# Mutational analysis of a minibinder designed against a nucleoside phosphorylase domain

The target was a nucleoside phosphorylase domain-containing protein from a bioreactor metagenome.

Target sequence: MRILRIGTSGAIQPDIPLGSFVLSHISVGCDGLLNWYQSRDSISDLDMERAFMEHTSWPDNLPHPYFANASDSIISLLEDVTIKGVTISASGFYGPQGRVLRLPLAMPDMVHKFETFNYKGNKITNFEMEGSAIAGLSGLLGHDAATVCCIIANRHLHESQPDYKPYVKRLIETALERLAK

Starting binder sequence: MEEEKKTLDLRLIASFDNGDDDDDRDILVELEIKKDDGKKKFYLFLDGVDEDWLKKYLKKLVKRNFKLDD

Predicted complex (target, then binder):
Amino acid sequence: MRILRIGTSGAIQPDIPLGSFVLSHISVGCDGLLNWYQSRDSISDLDMERAFMEHTSWPDNLPHPYFANASDSIISLLEDVTIKGVTISASGFYGPQGRVLRLPLAMPDMVHKFETFNYKGNKITNFEMEGSAIAGLSGLLGHDAATVCCIIANRHLHESQPDYKPYVKRLIETALERLAK
Amino acid sequence: MEEEKKTLDLRLIASFDNGDDDDDRDILVELEIKKDDGKKKFYLFLDGVDEDWLKKYLKKLVKRNFKLDD
Repeated sequence: MRILRIGTSGAIQPDIPLGSFVLSHISVGCDGLLNWYQSRDSISDLDMERAFMEHTSWPDNLPHPYFANASDSIISLLEDVTIKGVTISASGFYGPQGRVLRLPLAMPDMVHKFETFNYKGNKITNFEMEGSAIAGLSGLLGHDAATVCCIIANRHLHESQPDYKPYVKRLIETALERLAK
Repeated sequence: MEEEKKTLDLRLIASFDNGDDDDDRDILVELEIKKDDGKKKFYLFLDGVDEDWLKKYLKKLVKRNFKLDD
């Protein structure tokens, strides 16, 4: 089975313009979902996982992060029209993405730590909320999956595009044309 | 400029009100591509999409590929 999720996302690097298409080559799960399954370690990139946890000083009371790869077969169809992504799949919009409202966060410097993470030239590119579950569970089940998002906000540049729906339409069109080849 | 013969089957499987905005829906589409030497099938999850626009676009995509069956 081949699965593609299309959604919207916020970039965290300064060189990613609004309207870009980011293909999550790697999805970082912060929800602990994959950790319930025995085969988790066969799916997650354990070296990148360790590097990430060391760089961020990942707190013990947060779910252990997992790093799920997108399917190579889907990547090959879309990679020439997308930016390569390492995407945080956050468990929520506010605290899990480093937004402080009333309550202090477990990782007050989280966004800075994510922005500065670099593993063999791979930087964290963007936030969304569902990609890691799709990539991780599909990997466990032997399915091919990927998530591609259009960028509608940039956290580093403090930009947003309120009229983002044309970007989503263009992404859907581009993806369908590539998959239909 | 002769292209390989193929057929395209697109089905809107499900459409859900996701509780965020009345106009946009979460949509599941099945795409099946059949060629002389095999077939591929994809499931697409589309977050927050205008369903009327999507239906019109899917019809256009099918029409463009229909000639490749002949």

All structures were predicted, and every effect reported here rests on a computed assessment of the interface rather than on measurement.

1. The first step introduced Y43E/L44I/L58W into the binder. In its third strand, Y43 lay against target M1 and formed backbone hydrogen bonds with target R2 and L4, while L44 contacted target L4, L176 and L179. L58, in the binder's helix, only grazed target L176. The calculation strongly disfavored the variant, and no reliable complex emerged. Losing the aromatic ring, reshaping residue 44 or crowding the helix with tryptophan could each have been responsible.

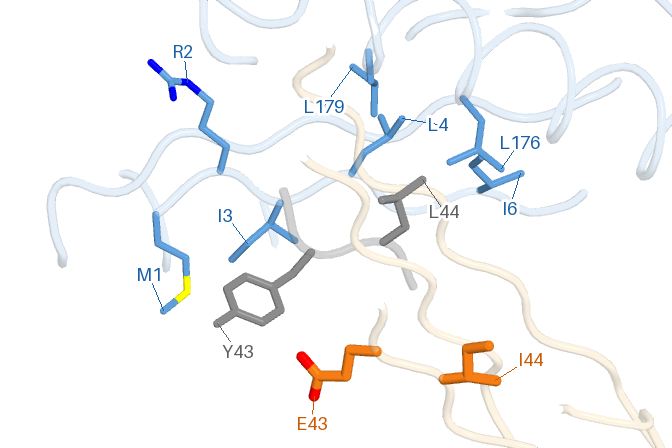
Y43E and L44I overlaid on the parent's pose near target M1, R2, L4, L176 and L179, with old side chains in gray, new ones in orange and target residues in blue. The close-ups each come from a single predicted structure, whose polar contacts are dashed; only those that persist from model to model count as bonds in the text.

2. K35N/Y57H altered a second-strand lysine that brushed target K181 and a helix tyrosine that rested on target E173 and L176. This pair was disfavored. Neither new residue held a steady contact, and binder L8 and L44 lost hydrophobic contacts, although binder D22 gained a salt bridge to target K165. The smaller, more polar histidine probably covered the target helix less well than tyrosine.

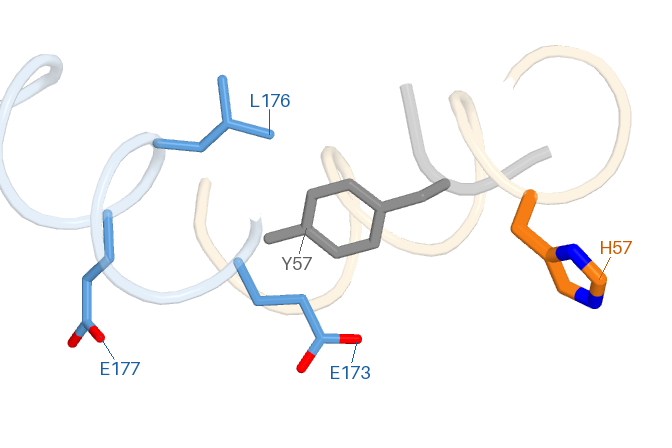
Y57H beside target E173, L176 and E177.

3. L8A/D24S replaced a first-strand leucine that touched target A180 and a loop aspartate that formed a salt bridge with target K165. The calculation disfavored the result. Both contacts disappeared, and binder L31 and L44 came away from target L179. Binder D21 took over the bridge and binder L61 met target L176, but these gains apparently did not compensate for the thinner packing near the target's C-terminus.

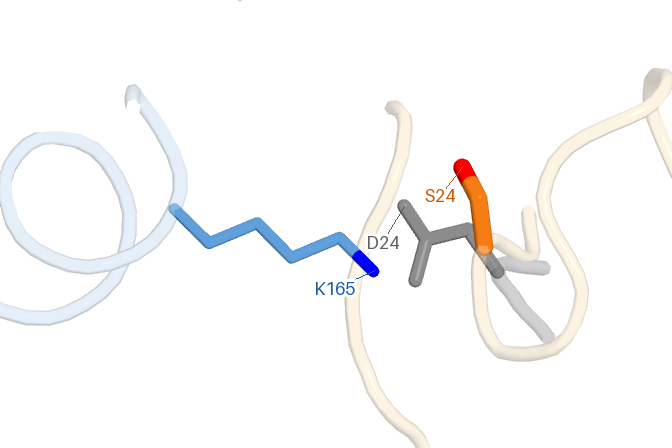
D24S and target K165.

4. The next step tested K41W/F45L/L54M. In the third strand, K41 skimmed target R2, while F45 lay over target I3 and R5 and made backbone hydrogen bonds with target L4 and I6. Helix residue L54 scarcely reached target I172. The combination was heavily disfavored. L45 kept the hydrogen bonds and the R5 contact but lost I3, W41 remained peripheral, and M54 settled against I172. The binder shifted, giving up the contacts of its K6 and L8 with target A180 and of its D24 with target K165. A leucine may substitute poorly for the flat ring at 45, though its effect was not isolated.

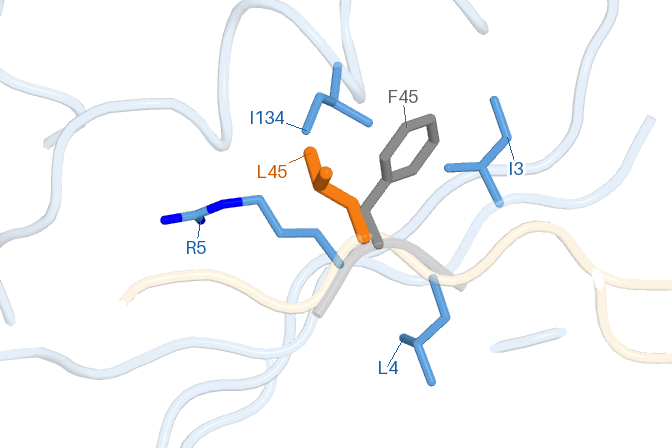
F45L among target I3, L4, R5 and I134.

5. L31D/R64K changed a second-strand leucine in contact with target L179 and a helix arginine that formed a salt bridge with target E177. The calculation disfavored it by a wide margin and produced no dependable binding mode. Placing a carboxylate against a hydrophobic surface was a likely cost, and the arginine replacement may have added to it.

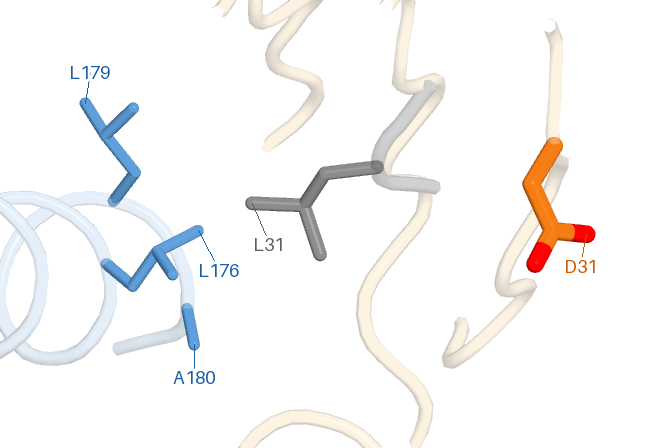
L31D overlaid on the parent's pose, near target L176, L179 and A180.

6. L44V/L46I exchanged two third-strand leucines, the first touching target L4, L176 and L179 and the second target I6 and I172. The calculation favored this variant, which became the parent sequence. V44 now contacted target I6 and L176, and I46 retained both partners. Binder D22 also gained a salt bridge to target K165, and binder L61 came to rest on target L176. Beta-branched residues suit strands and may have steadied this one while remaining hydrophobic. Branching evidently guaranteed nothing, since L44I had been part of the disfavored first variant.

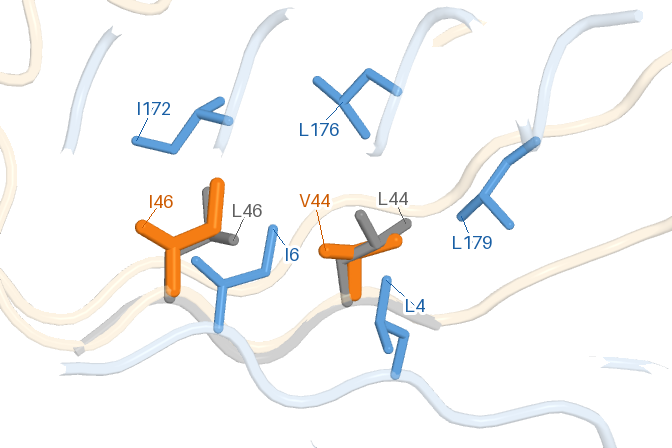
L44V and L46I against target L4, I6, I172, L176 and L179.

7. K41R/F45H/V62N was then applied to the new parent. K41 lay at the fringe of target R2, F45 supplied backbone hydrogen bonds to target L4 and I6, and helix residue V62 had no stable target contact. These mutations were strongly disfavored, leaving no trustworthy model of the complex. Histidine can make the same backbone bonds, so the cause may have been its greater polarity, or an effect of asparagine on the binder's own helix.

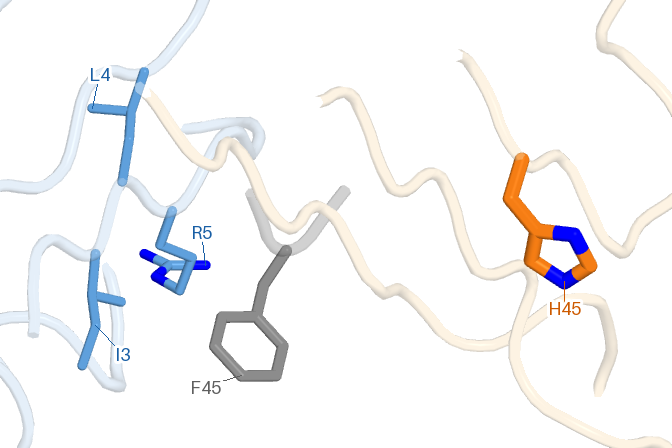
F45H overlaid on the parent's pose, beside target I3, L4 and R5.

8. K41W/L61W placed tryptophan at the lysine bordering target R2 and at the helix leucine touching target L176. The calculation weighed heavily against the pair. W41 made a backbone hydrogen bond with R2, and W61 contacted target L176 and A180 and hydrogen bonded to the L176 backbone. However, binder L8 lost A180, and binder D22 and D24 both lost their bridges to target K165. The bulky rings may have won local contacts at the expense of the wider fit.

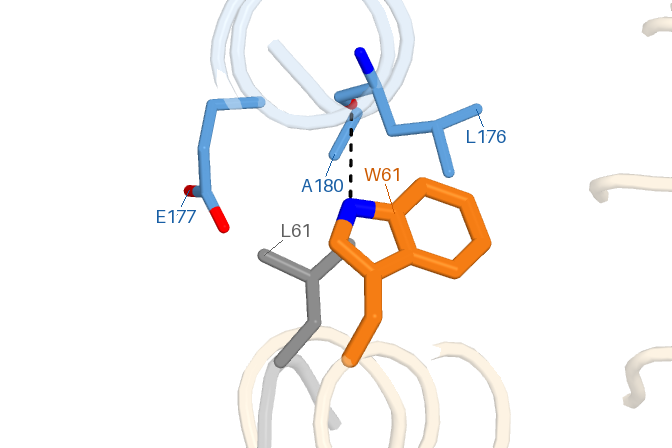
L61W with target L176, E177 and A180.

9. F42L/F45L substituted both phenylalanines of the third strand. F42 sat against target R2, L77 and L179, and F45 paired through its backbone with target L4 and I6. This step was sharply disfavored, and the binder could not be placed with confidence. Because leucine is also hydrophobic, the result suggested that ring size or shape mattered at one or both positions.

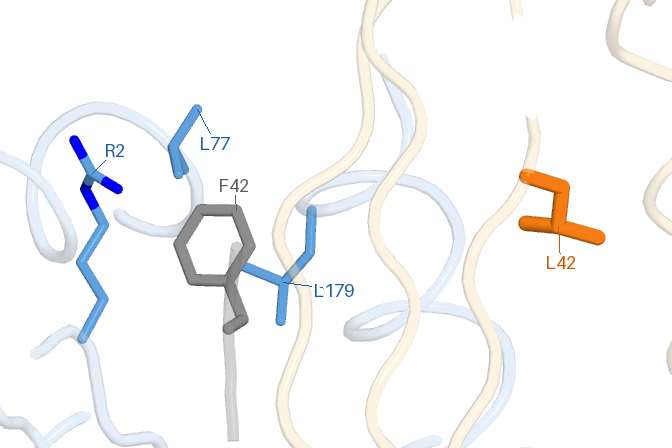
F42L overlaid on the parent's pose, near target R2, L77 and L179.

10. In K35D/L61F, the mutated lysine had marginal contact with target K181, and the leucine lay on target L176. The variant was strongly disfavored by the calculation. D35 made no lasting contact, while F61 spread across target L176, E177 and A180 and the binder adopted a different pose. Together with step 8, this suggested that an aromatic residue at 61 was too bulky for the parent's arrangement, although both variants carried a second mutation.

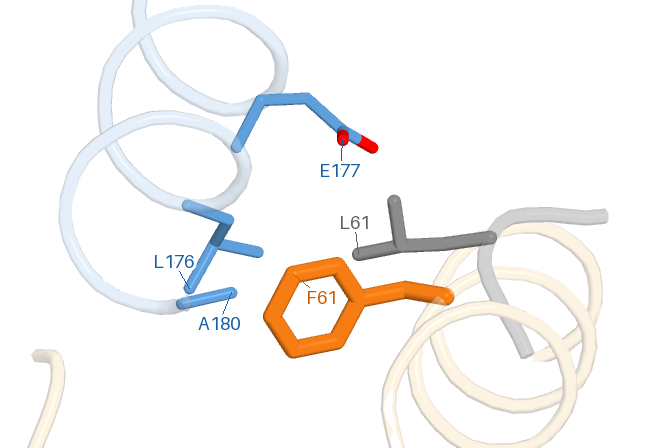
L61F with target L176, E177 and A180.

11. L8E/R64K altered the leucine next to target A180 and the arginine paired with target E177. The calculation disfavored this combination markedly. K64 preserved the salt bridge, but E8 had no steady partner. Binder D23 replaced D22 and D24 at target K165. As in step 3, the loss of the hydrophobic residue at 8 offered a plausible explanation, yet R64K could not be cleared, having now appeared in two strongly disfavored variants.

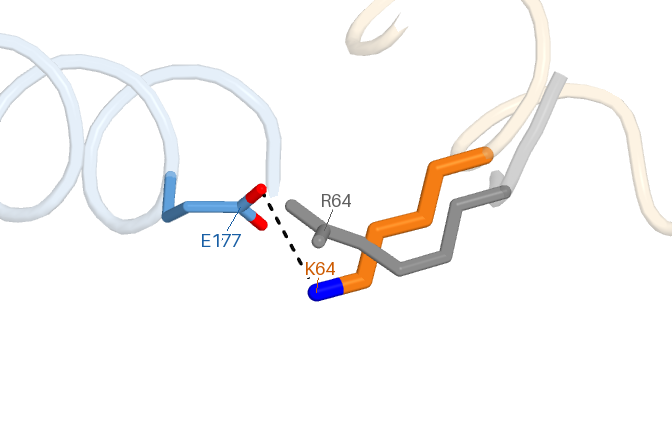
R64K and target E177.

12. L31A/K41R changed the leucine contacting target L179 and the lysine at the edge of target R2. The calculation was essentially indifferent, and the parent sequence was retained. A31 lost the contact, and R41 stayed as peripheral as the lysine. The leucine therefore seemed dispensable, pointing to the introduced charge or to R64K as the difficulty in step 5. The tolerance of K41R likewise implicated F45H or V62N in step 7.

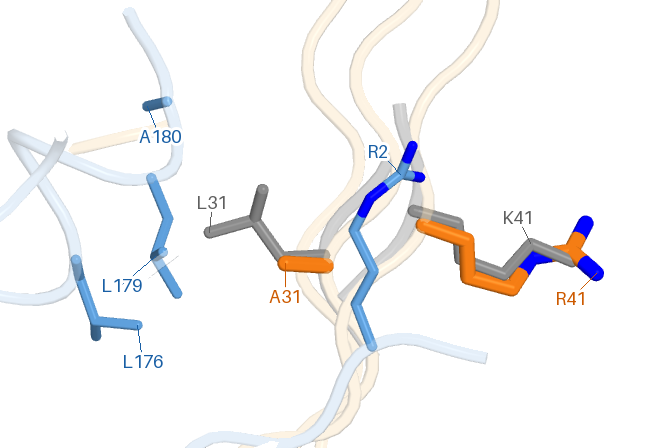
L31A and K41R with target R2, L176, L179 and A180.

13. L10A/D23G/L61M combined mutations at L10 in the first strand and D23 in a loop, neither in steady contact with the target, with one at L61, which touched target L176. This set was favored and became the parent sequence. A10 and G23 remained out of contact, and M61 stayed on L176. Binder L31 also reached L176, while binder Y57 lost a hydrogen bond to the backbone of target E173. Flexible methionine may have fitted where rigid rings did not, but the contacts changed little, and the other two mutations could have acted through the binder's fold.

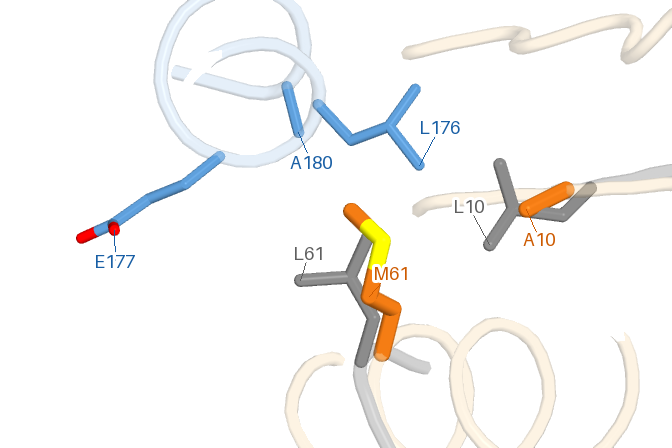
L61M and L10A, with target L176, E177 and A180.

14. F42Y/F45Y added a hydroxyl group to the ring touching target R2, L77 and L179 and to the residue backbone-paired with target L4 and I6. The variant was neither favored nor disfavored to any clear degree, and was not carried forward. Y42 kept R2 and L179 but lost L77, Y45 maintained the pairing, and binder K40 gained contact with R2. Set against step 9, this supported a preference for a six-membered aromatic ring at one or both sites.

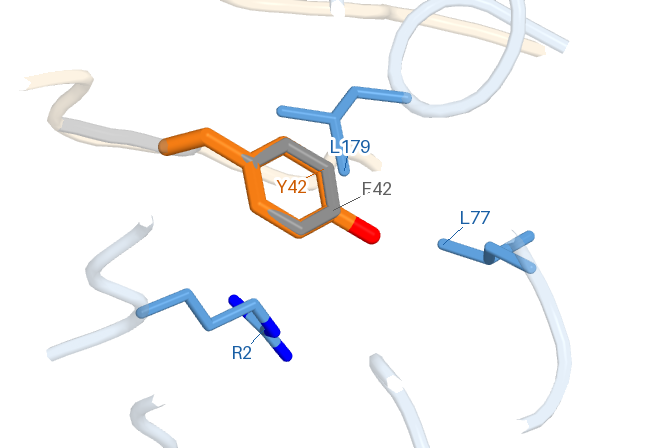
F42Y near target R2, L77 and L179.

15. F42Y/N65H joined the same mutation of F42, which contacted target R2, L77 and L179, to one at a helix asparagine with no regular target partner. The calculation found little difference, so the parent sequence stood. Y42 again lost L77, and H65 only brushed target E177 and A180. Binder K40 and F45 gained contacts with target R2 and I3, respectively. These small changes at the rim apparently left the central interface undisturbed.

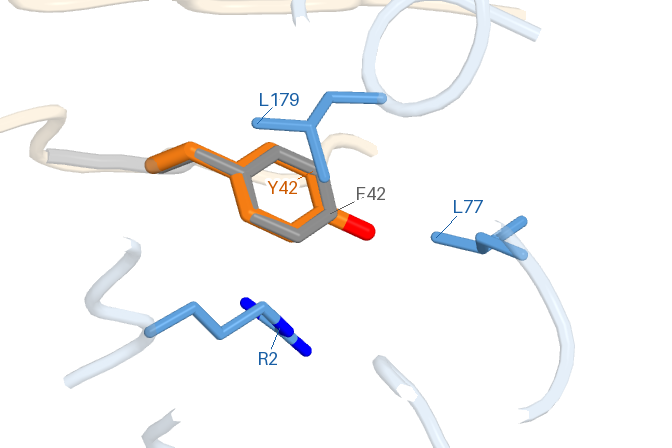
F42Y, as combined with N65H, near target R2, L77 and L179.

The best design overall came from step 13 and carried L10A/D23G/L44V/L46I/L61M. The calculation favored it over the starting binder, and its interface was predicted with confidence.

Final binder sequence: MEEEKKTLDARLIASFDNGDDDGDRDILVELEIKKDDGKKKFYVFIDGVDEDWLKKYLKKMVKRNFKLDD

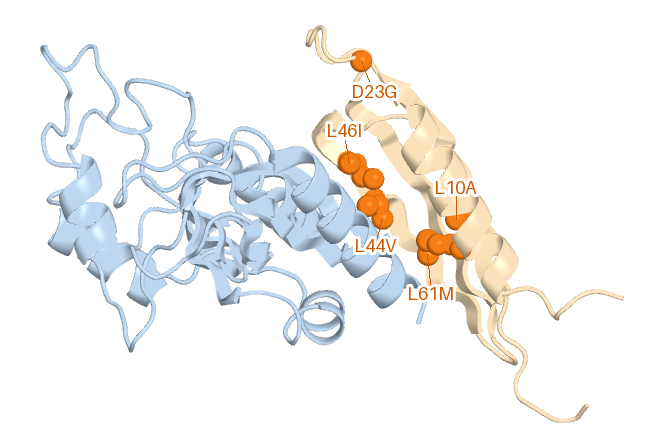
The final complex, with the target in pale blue, the binder in pale orange and side chains that differ from the start as orange spheres.

For this target, the predictions favored a binder strand that paired through the backbones of residues 43, 45 and 47 with target R2, L4 and I6. On that strand, the favored designs had phenylalanine or tyrosine at 42 and 45, tyrosine at 43, and valine and isoleucine at 44 and 46, facing target I6, I172 and L176. The target's C-terminal helix was best covered by binder W53 and Y57, a nonaromatic hydrophobic residue such as methionine at 61, and leucine at 8 beside target A180. At the margins, binder D22 and D24 paired with target K165, and binder D47 with target R5.

The predictions argued against leucine or histidine in place of the strand's aromatic residues, large rings at 41 or 61, histidine at 57, shortening residue 8, and acidic side chains at 8, 31 or 43. Lysine at 64 also remained suspect. Since every step combined mutations, these preferences were inferences, but variants that gained local contacts while disturbing the wider interface were repeatedly disfavored.